# Single-residue variants of a nanobody against a YCII-related domain-containing protein

Target, a YCII-related domain-containing protein: MFVITLRFADKTKAPQFMDGHNAWIKRGFDDGVFLLVGSLQPNAGGAILAHNASPEEIEVRVQEDPFVAEGVVDAEILVSSPGRTDERFDFLKA

Starting nanobody (numbered sequentially, not by an antibody scheme): QLQLVETGGGLVKPGGSLRLSCVVSGFNLYGFEMAWVRQAPGKELEWVSSIKANKGTIYYEDSVKGRFTISTDNAKNTLYLQMSSLKPEDTAVYYCARKILILRPDPLENWHWGQGTQVTVSS

Computed backbone of the complex, before any changes:
Amino acid sequence: MFVITLRFADKTKAPQFMDGHNAWIKRGFDDGVFLLVGSLQPNAGGAILAHNASPEEIEVRVQEDPFVAEGVVDAEILVSSPGRTDERFDFLKA
Amino acid sequence: QLQLVETGGGLVKPGGSLRLSCVVSGFNLYGFEMAWVRQAPGKELEWVSSIKANKGTIYYEDSVKGRFTISTDNAKNTLYLQMSSLKPEDTAVYYCARKILILRPDPLENWHWGQGTQVTVSS
Repeated sequence: MFVITLRFADKTKAPQFMDGHNAWIKRGFDDGVFLLVGSLQPNAGGAILAHNASPEEIEVRVQEDPFVAEGVVDAEILVSSPGRTDERFDFLKA
Repeated sequence: QLQLVETGGGLVKPGGSLRLSCVVSGFNLYGFEMAWVRQAPGKELEWVSSIKANKGTIYYEDSVKGRFTISTDNAKNTLYLQMSSLKPEDTAVYYCARKILILRPDPLENWHWGQGTQVTVSS
């Protein structure tokens, strides 16, 4: 499992790349990789929970985000091994 | 494919100048932390300078402040280190590096490294 943060670095570029960023998010869900996409408060960027990928695959995927590629955000990826889960998330322990 | 290729090293006399270049491919350097790191013979790696172009932040190691200037040309996807007032103690292999997105406990594993270019400062 991966915890991904996308912290704003050059927020003024966000409108230009927003459509590509949203398409990238949709592909992450469609491919079964993204579990959750949300906002970092207060208005500091985005956060993503991801699975079903190797560390190498998730790094390549994150670099394809137009926000990452064009420097709108700084991305950071933490690798987490699921230890304890709510029953609804037992599939993460596989 | 991600590549970092350093050029511009060579032999120079004390007080001289060199400009190192690192041409990168496979990513836009604007969105990543980039660094110059050097290793003198028999010494440990030393972080010389780093830049985050998208935030406009720059770091210099104290012994090079005022003598070295890090910069980028985003259109050419190239990182530079302008070195002036060179001293014999600046003699080292100079590496270009890009920070990776997945953080690991060993700091050396958090960077993609170039092959290095030799700088020799000698009379």

All structures, and all verdicts on whether binding rose, fell or held, were computed rather than measured.

## 1. N54→S

The replacement N54→S in CDR2 ranked better than the starting design and became the incumbent. Asparagine had packed against target A9 and G71, with hydrogen bonds to D74 and the G71 backbone, whereas serine only grazed G71. CDR1 contacts also shifted: binder G26 gained a backbone hydrogen bond to target Q63, binder Y30 exchanged target D10 and G71 for K13 and E70, and binder N28 lost its bond to target E70. The benefit may have come from this wider rearrangement.

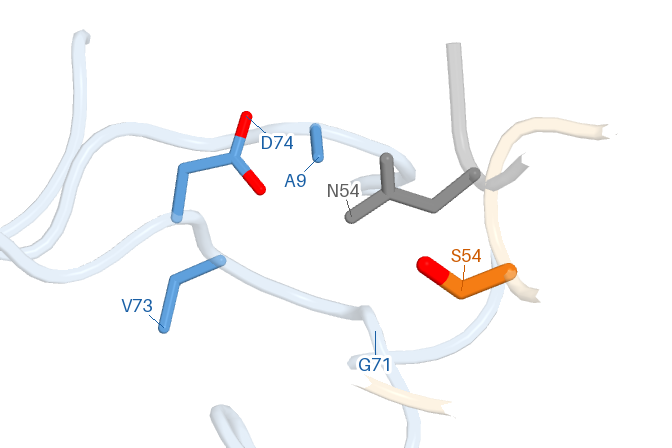
N54→S near target A9, G71, V73 and D74, with the old side chain gray, the new one orange and target residues blue. Throughout, dashed lines are the polar contacts of just the one model drawn; some don't hold up in repeat predictions, and the text doesn't count them.

## 2. N28→Y

In CDR1, N28→Y was superior by the score and was carried forward. Asparagine had made only glancing contact with target A69 and E70, while tyrosine packed against both. Its larger side chain probably spanned the gap to this helical surface.

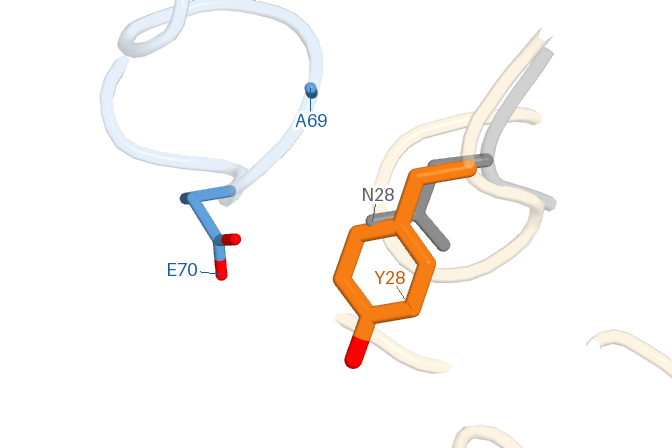
N28→Y beside target A69 and E70.

## 3. L103→P

The CDR3 variant L103→P ranked far worse than the incumbent. Leucine had rested against target E76 and L78 and formed a backbone hydrogen bond with I77. Proline scarcely reached this strand, and neighboring binder L101 and I102 also lost contacts. Proline lacks an amide hydrogen and restricts the backbone, which likely made it a poor partner for strand pairing.

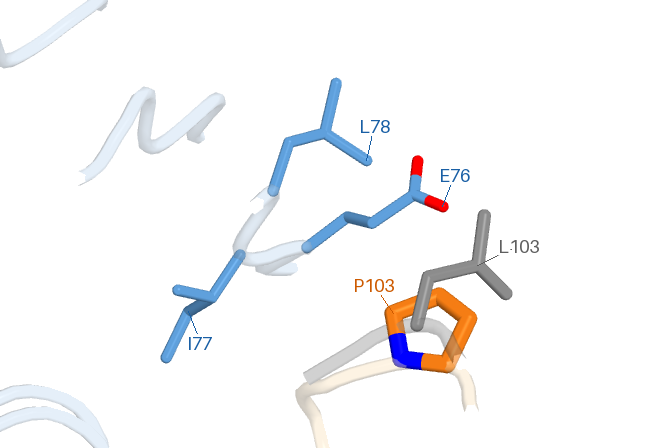
L103→P beside target E76, I77 and L78.

## 4. R98→P

R98→P, at the base of CDR3, was far inferior by the score. Arginine had supplied a salt bridge to target E59 and a hydrogen bond to Q63. The variant could not be placed reliably on the target, so the loss of these bonds could not be separated from possible distortion of the loop.

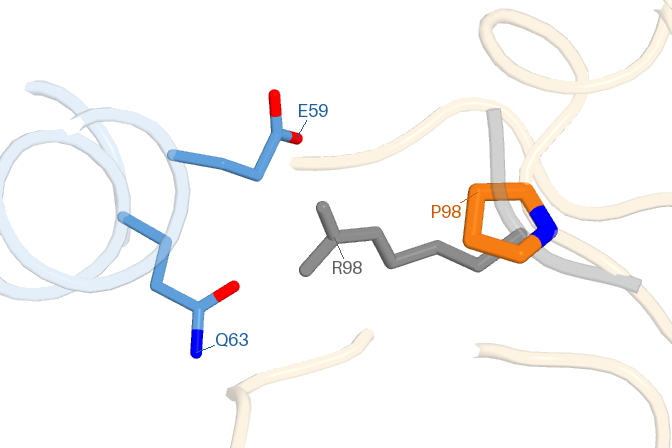
R98→P near target E59 and Q63, with the variant superimposed on the earlier design's pose.

## 5. K55→G

With K55→G in CDR2, the design ranked far worse. Lysine had formed a salt bridge with target D74, and glycine made no lasting contact. Binder S54 gained packing against target G71, while binder L101 lost its packing against target Q63. The result suggested that a positive charge facing D74 mattered, although added loop flexibility may have contributed.

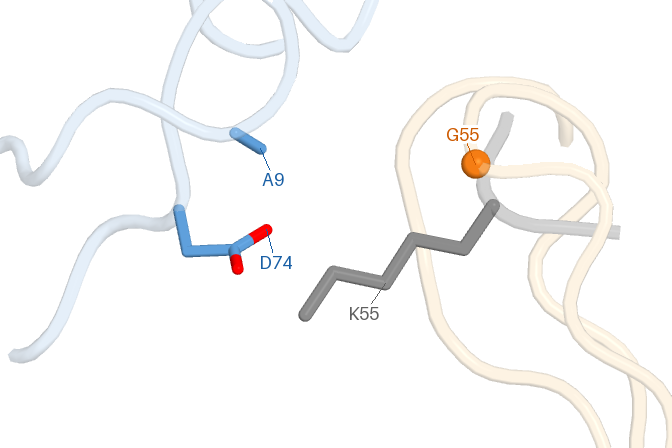
K55→G near target A9 and D74.

## 6. G26→L

G26→L in CDR1 ranked about level with the incumbent and was not adopted. The glycine backbone had hydrogen-bonded to target Q63, whereas leucine had no persistent partner. That bond therefore appeared dispensable.

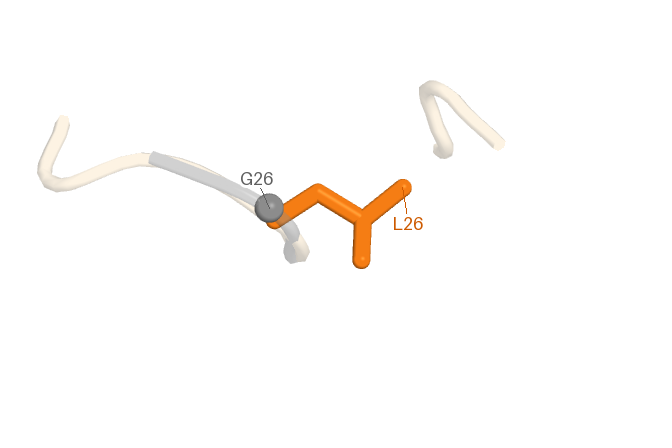
G26→L, with no target residue near enough to be drawn.

## 7. F32→Q

The score placed the CDR1 replacement F32→Q far below the incumbent. Phenylalanine had lain against target Q63 and V68, and with glutamine the binding orientation became uncertain. A flexible, polar amide probably could not substitute for the ring's broad nonpolar face.

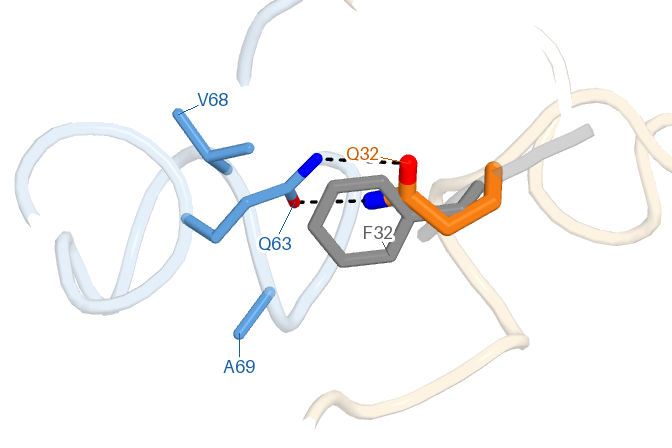
F32→Q near target Q63, V68 and A69.

## 8. L101→R

L101→R in CDR3 ranked far worse. Leucine had nestled among target E59, V62, Q63, A75 and I77, between helix and strand, while its backbone hydrogen-bonded to E59 and I77. The arginine variant yielded no dependable model of the complex, plausibly because this largely nonpolar site could not accommodate a long, charged side chain.

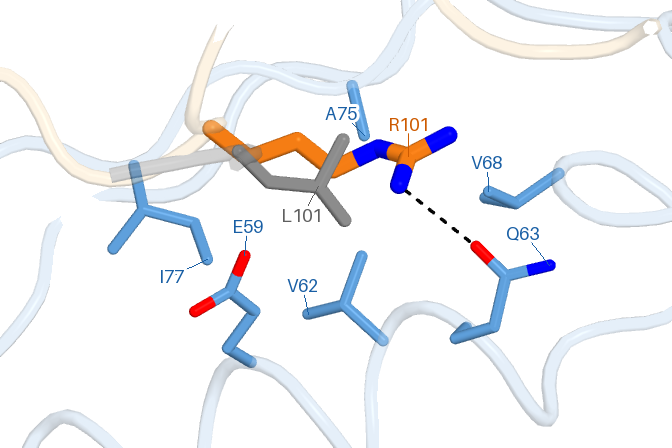
L101→R among target E59, V62, Q63, V68, A75 and I77.

## 9. R104→F

The variant carrying R104→F in CDR3 was inferior by the score. Arginine had only brushed target P55, and phenylalanine found no stable contact, although binder I100 gained packing against target E59. These small changes did not explain the decline.

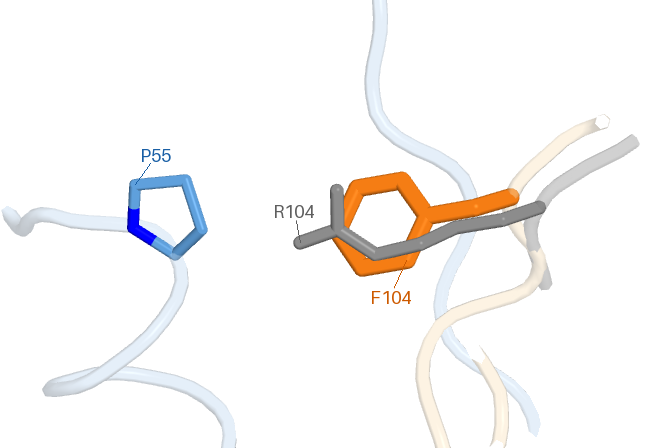
R104→F near target P55.

## 10. Y28→K

Y28→K left the ranking essentially unchanged, and tyrosine was retained. Lysine traded the ring's packing against target A69 and E70 for a salt bridge with E70. This CDR1 position apparently accepted either way of engaging the helix.

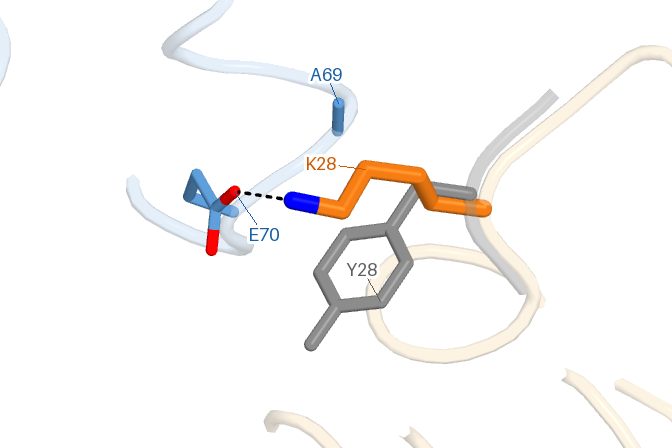
Y28→K beside target A69 and E70.

## 11. R98→G

The CDR3 replacement R98→G ranked far worse. It removed the side chain that had bonded to target E59 and Q63, and no reliable bound arrangement emerged. Glycine loosens a backbone whereas proline constrains it, so both may have disturbed the base of the loop as well as removing contacts.

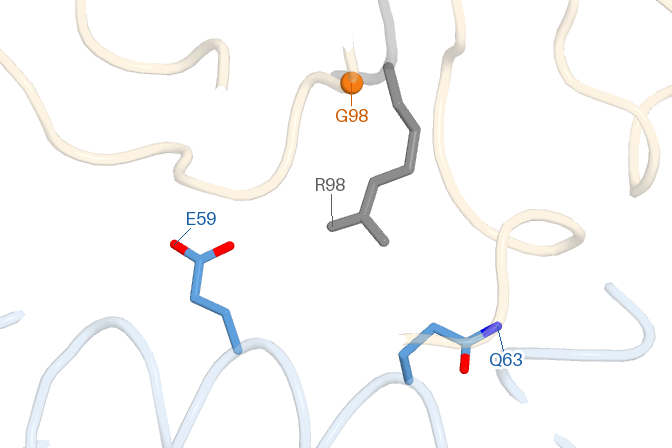
R98→G near target E59 and Q63.

## 12. G31→A

By the score, G31→A in CDR1 was inferior to the incumbent. Glycine had formed a backbone-to-backbone hydrogen bond with target A69, which gave way to simple packing with alanine. Binder G26, Y28 and L101 also lost contacts, suggesting that even a methyl group upset the close fit.

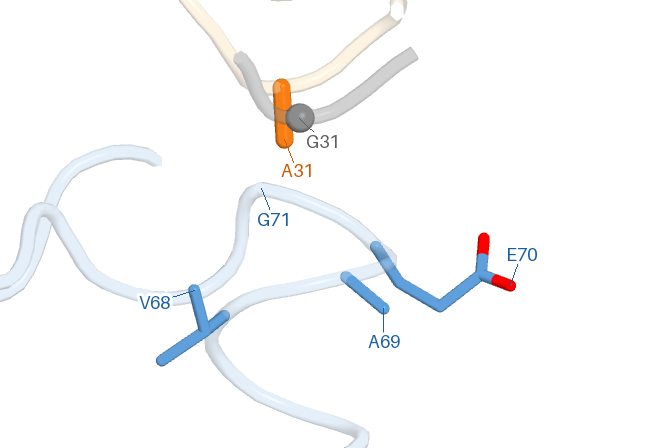
G31→A beside target V68, A69, E70 and G71.

## 13. I100→S

I100→S in CDR3 ranked far better and became the incumbent. Isoleucine had hardly engaged target E59, whereas serine hydrogen-bonded to it. Binder H112 also gained a hydrogen bond to E59, and binder I102 exchanged its backbone bond to that residue for packing. Packing against target Q63 passed from binder L101 to R98. A small hydroxyl side chain probably suited the carboxylate better than a bulky hydrocarbon and left room for other partners.

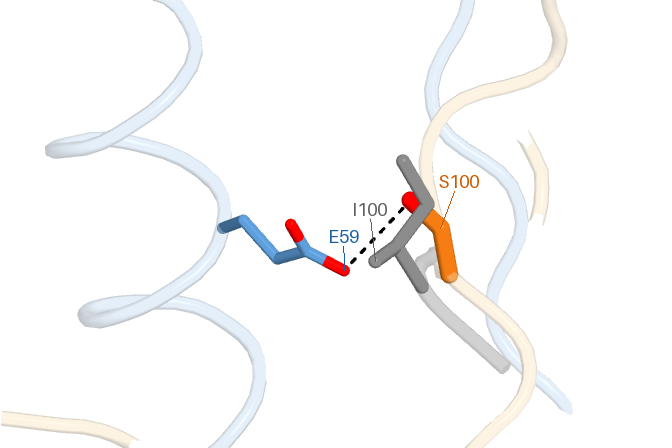
I100→S beside target E59.

## 14. S54→G

Against the new incumbent, S54→G in CDR2 was far inferior by the score. Serine had lightly touched target K13 and G71, and glycine kept no consistent contact. In CDR1, G26 lost its bond to target Q63, and Y28 lost its packing against target A69 and E70. Since serine outranked both asparagine and glycine, a small side chain may have supported the loop's shape without crowding the interface.

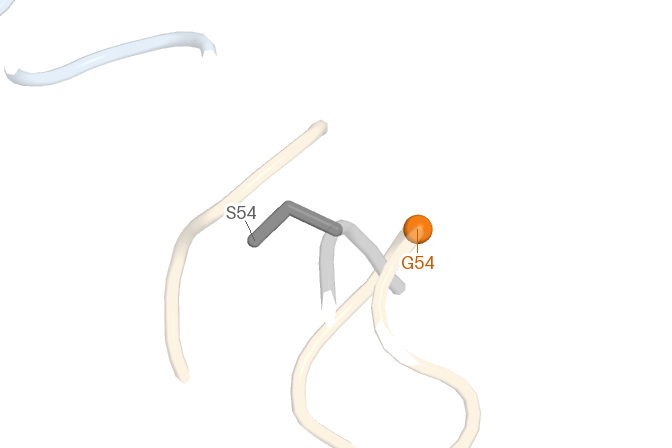
S54→G, with the earlier binder superimposed on the new pose and no target residue near enough to be drawn.

## 15. Y30→D

Introducing Y30→D into CDR1 gave a variant that ranked far worse. Tyrosine had hydrogen-bonded to target K13 and packed against E70, while aspartate merely skimmed A69. Binder Y28 and R98 lost packing too. Aspartate was probably too short to replace the ring and may have been repelled by target E70.

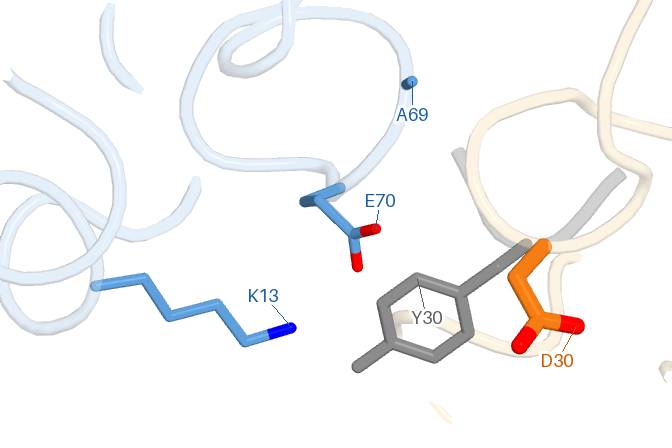
Y30→D near target K13, A69 and E70.

## 16. R98→S

R98→S in CDR3 was comparable to the incumbent by the score, and arginine was kept. Serine retained none of arginine's contacts with target E59 and Q63, and binder G26 lost its bond to Q63. However, binder F27 and F32 gained packing against target Q63 and A69, respectively. The salt bridge was thus not essential here. Serine may have preserved the backbone better than proline or glycine, or binder S100 and H112 may by then have satisfied E59; the variants did not distinguish these explanations.

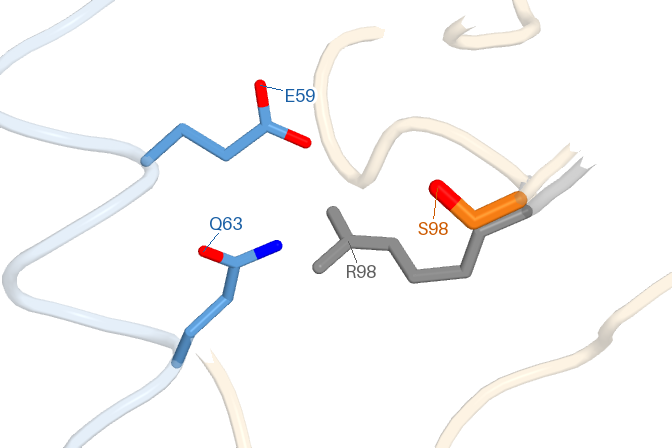
R98→S near target E59 and Q63.

## 17. G31→V

The CDR1 variant G31→V ranked far worse. Valine packed against target A69 and E70, but glycine's backbone bond to A69 disappeared. Binder Y28 and Y30 both lost packing against target E70, and Y30 lost its bond to target K13. As with alanine, added bulk seemed to displace more useful interactions.

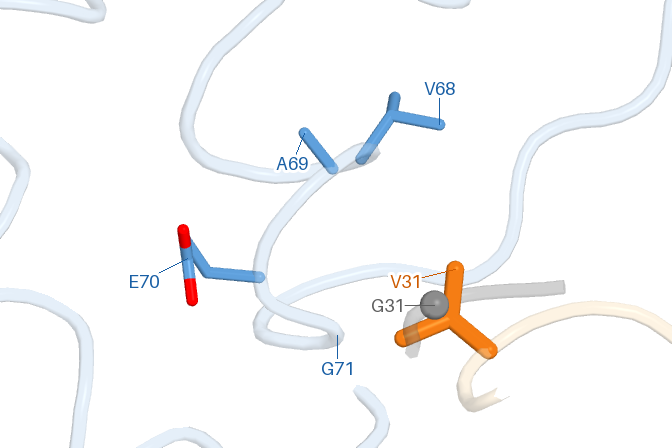
G31→V beside target V68, A69, E70 and G71.

## Final design and target preferences

The best design combined N54→S, N28→Y and I100→S. It ranked far better than the start, and its interface was predicted with confidence.

Final sequence: QLQLVETGGGLVKPGGSLRLSCVVSGFYLYGFEMAWVRQAPGKELEWVSSIKASKGTIYYEDSVKGRFTISTDNAKNTLYLQMSSLKPEDTAVYYCARKSLILRPDPLENWHWGQGTQVTVSS

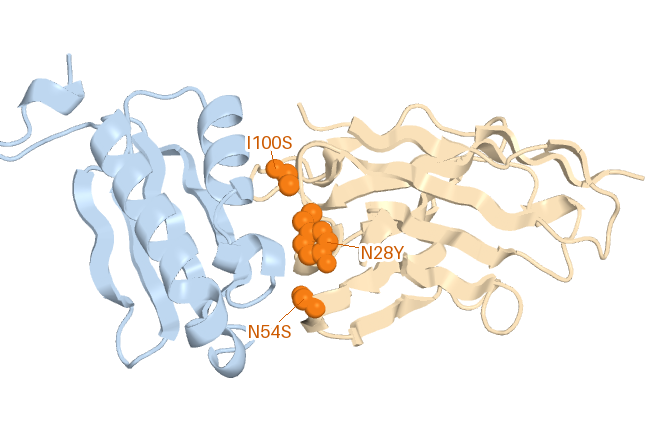
The final complex, with the target pale blue, the binder pale orange and the side chains that differ from the start as orange spheres.

The predictions favored a CDR3 that paired its backbone with target I77 and laid nonpolar L101, I102 and L103 against the adjoining helix and strand. Target E59 was best served by hydrogen-bonding partners, notably a small polar residue at binder position 100, joined by H112. In CDR1, the preferred pattern was aromatic residues at 30 and 32, glycine at 31, and tyrosine or lysine at 28 to reach target E70. In CDR2, it was serine at 54 and a positive charge at 55, which shared target D74 with the untested binder K52.

The predictions disfavored added bulk at binder position 31, aspartate at 30, glutamine at 32, arginine at 101 and phenylalanine at 104. They also argued against proline at 98 or 103 and glycine at 54, 55 or 98, where loop shape may have mattered alongside direct contact.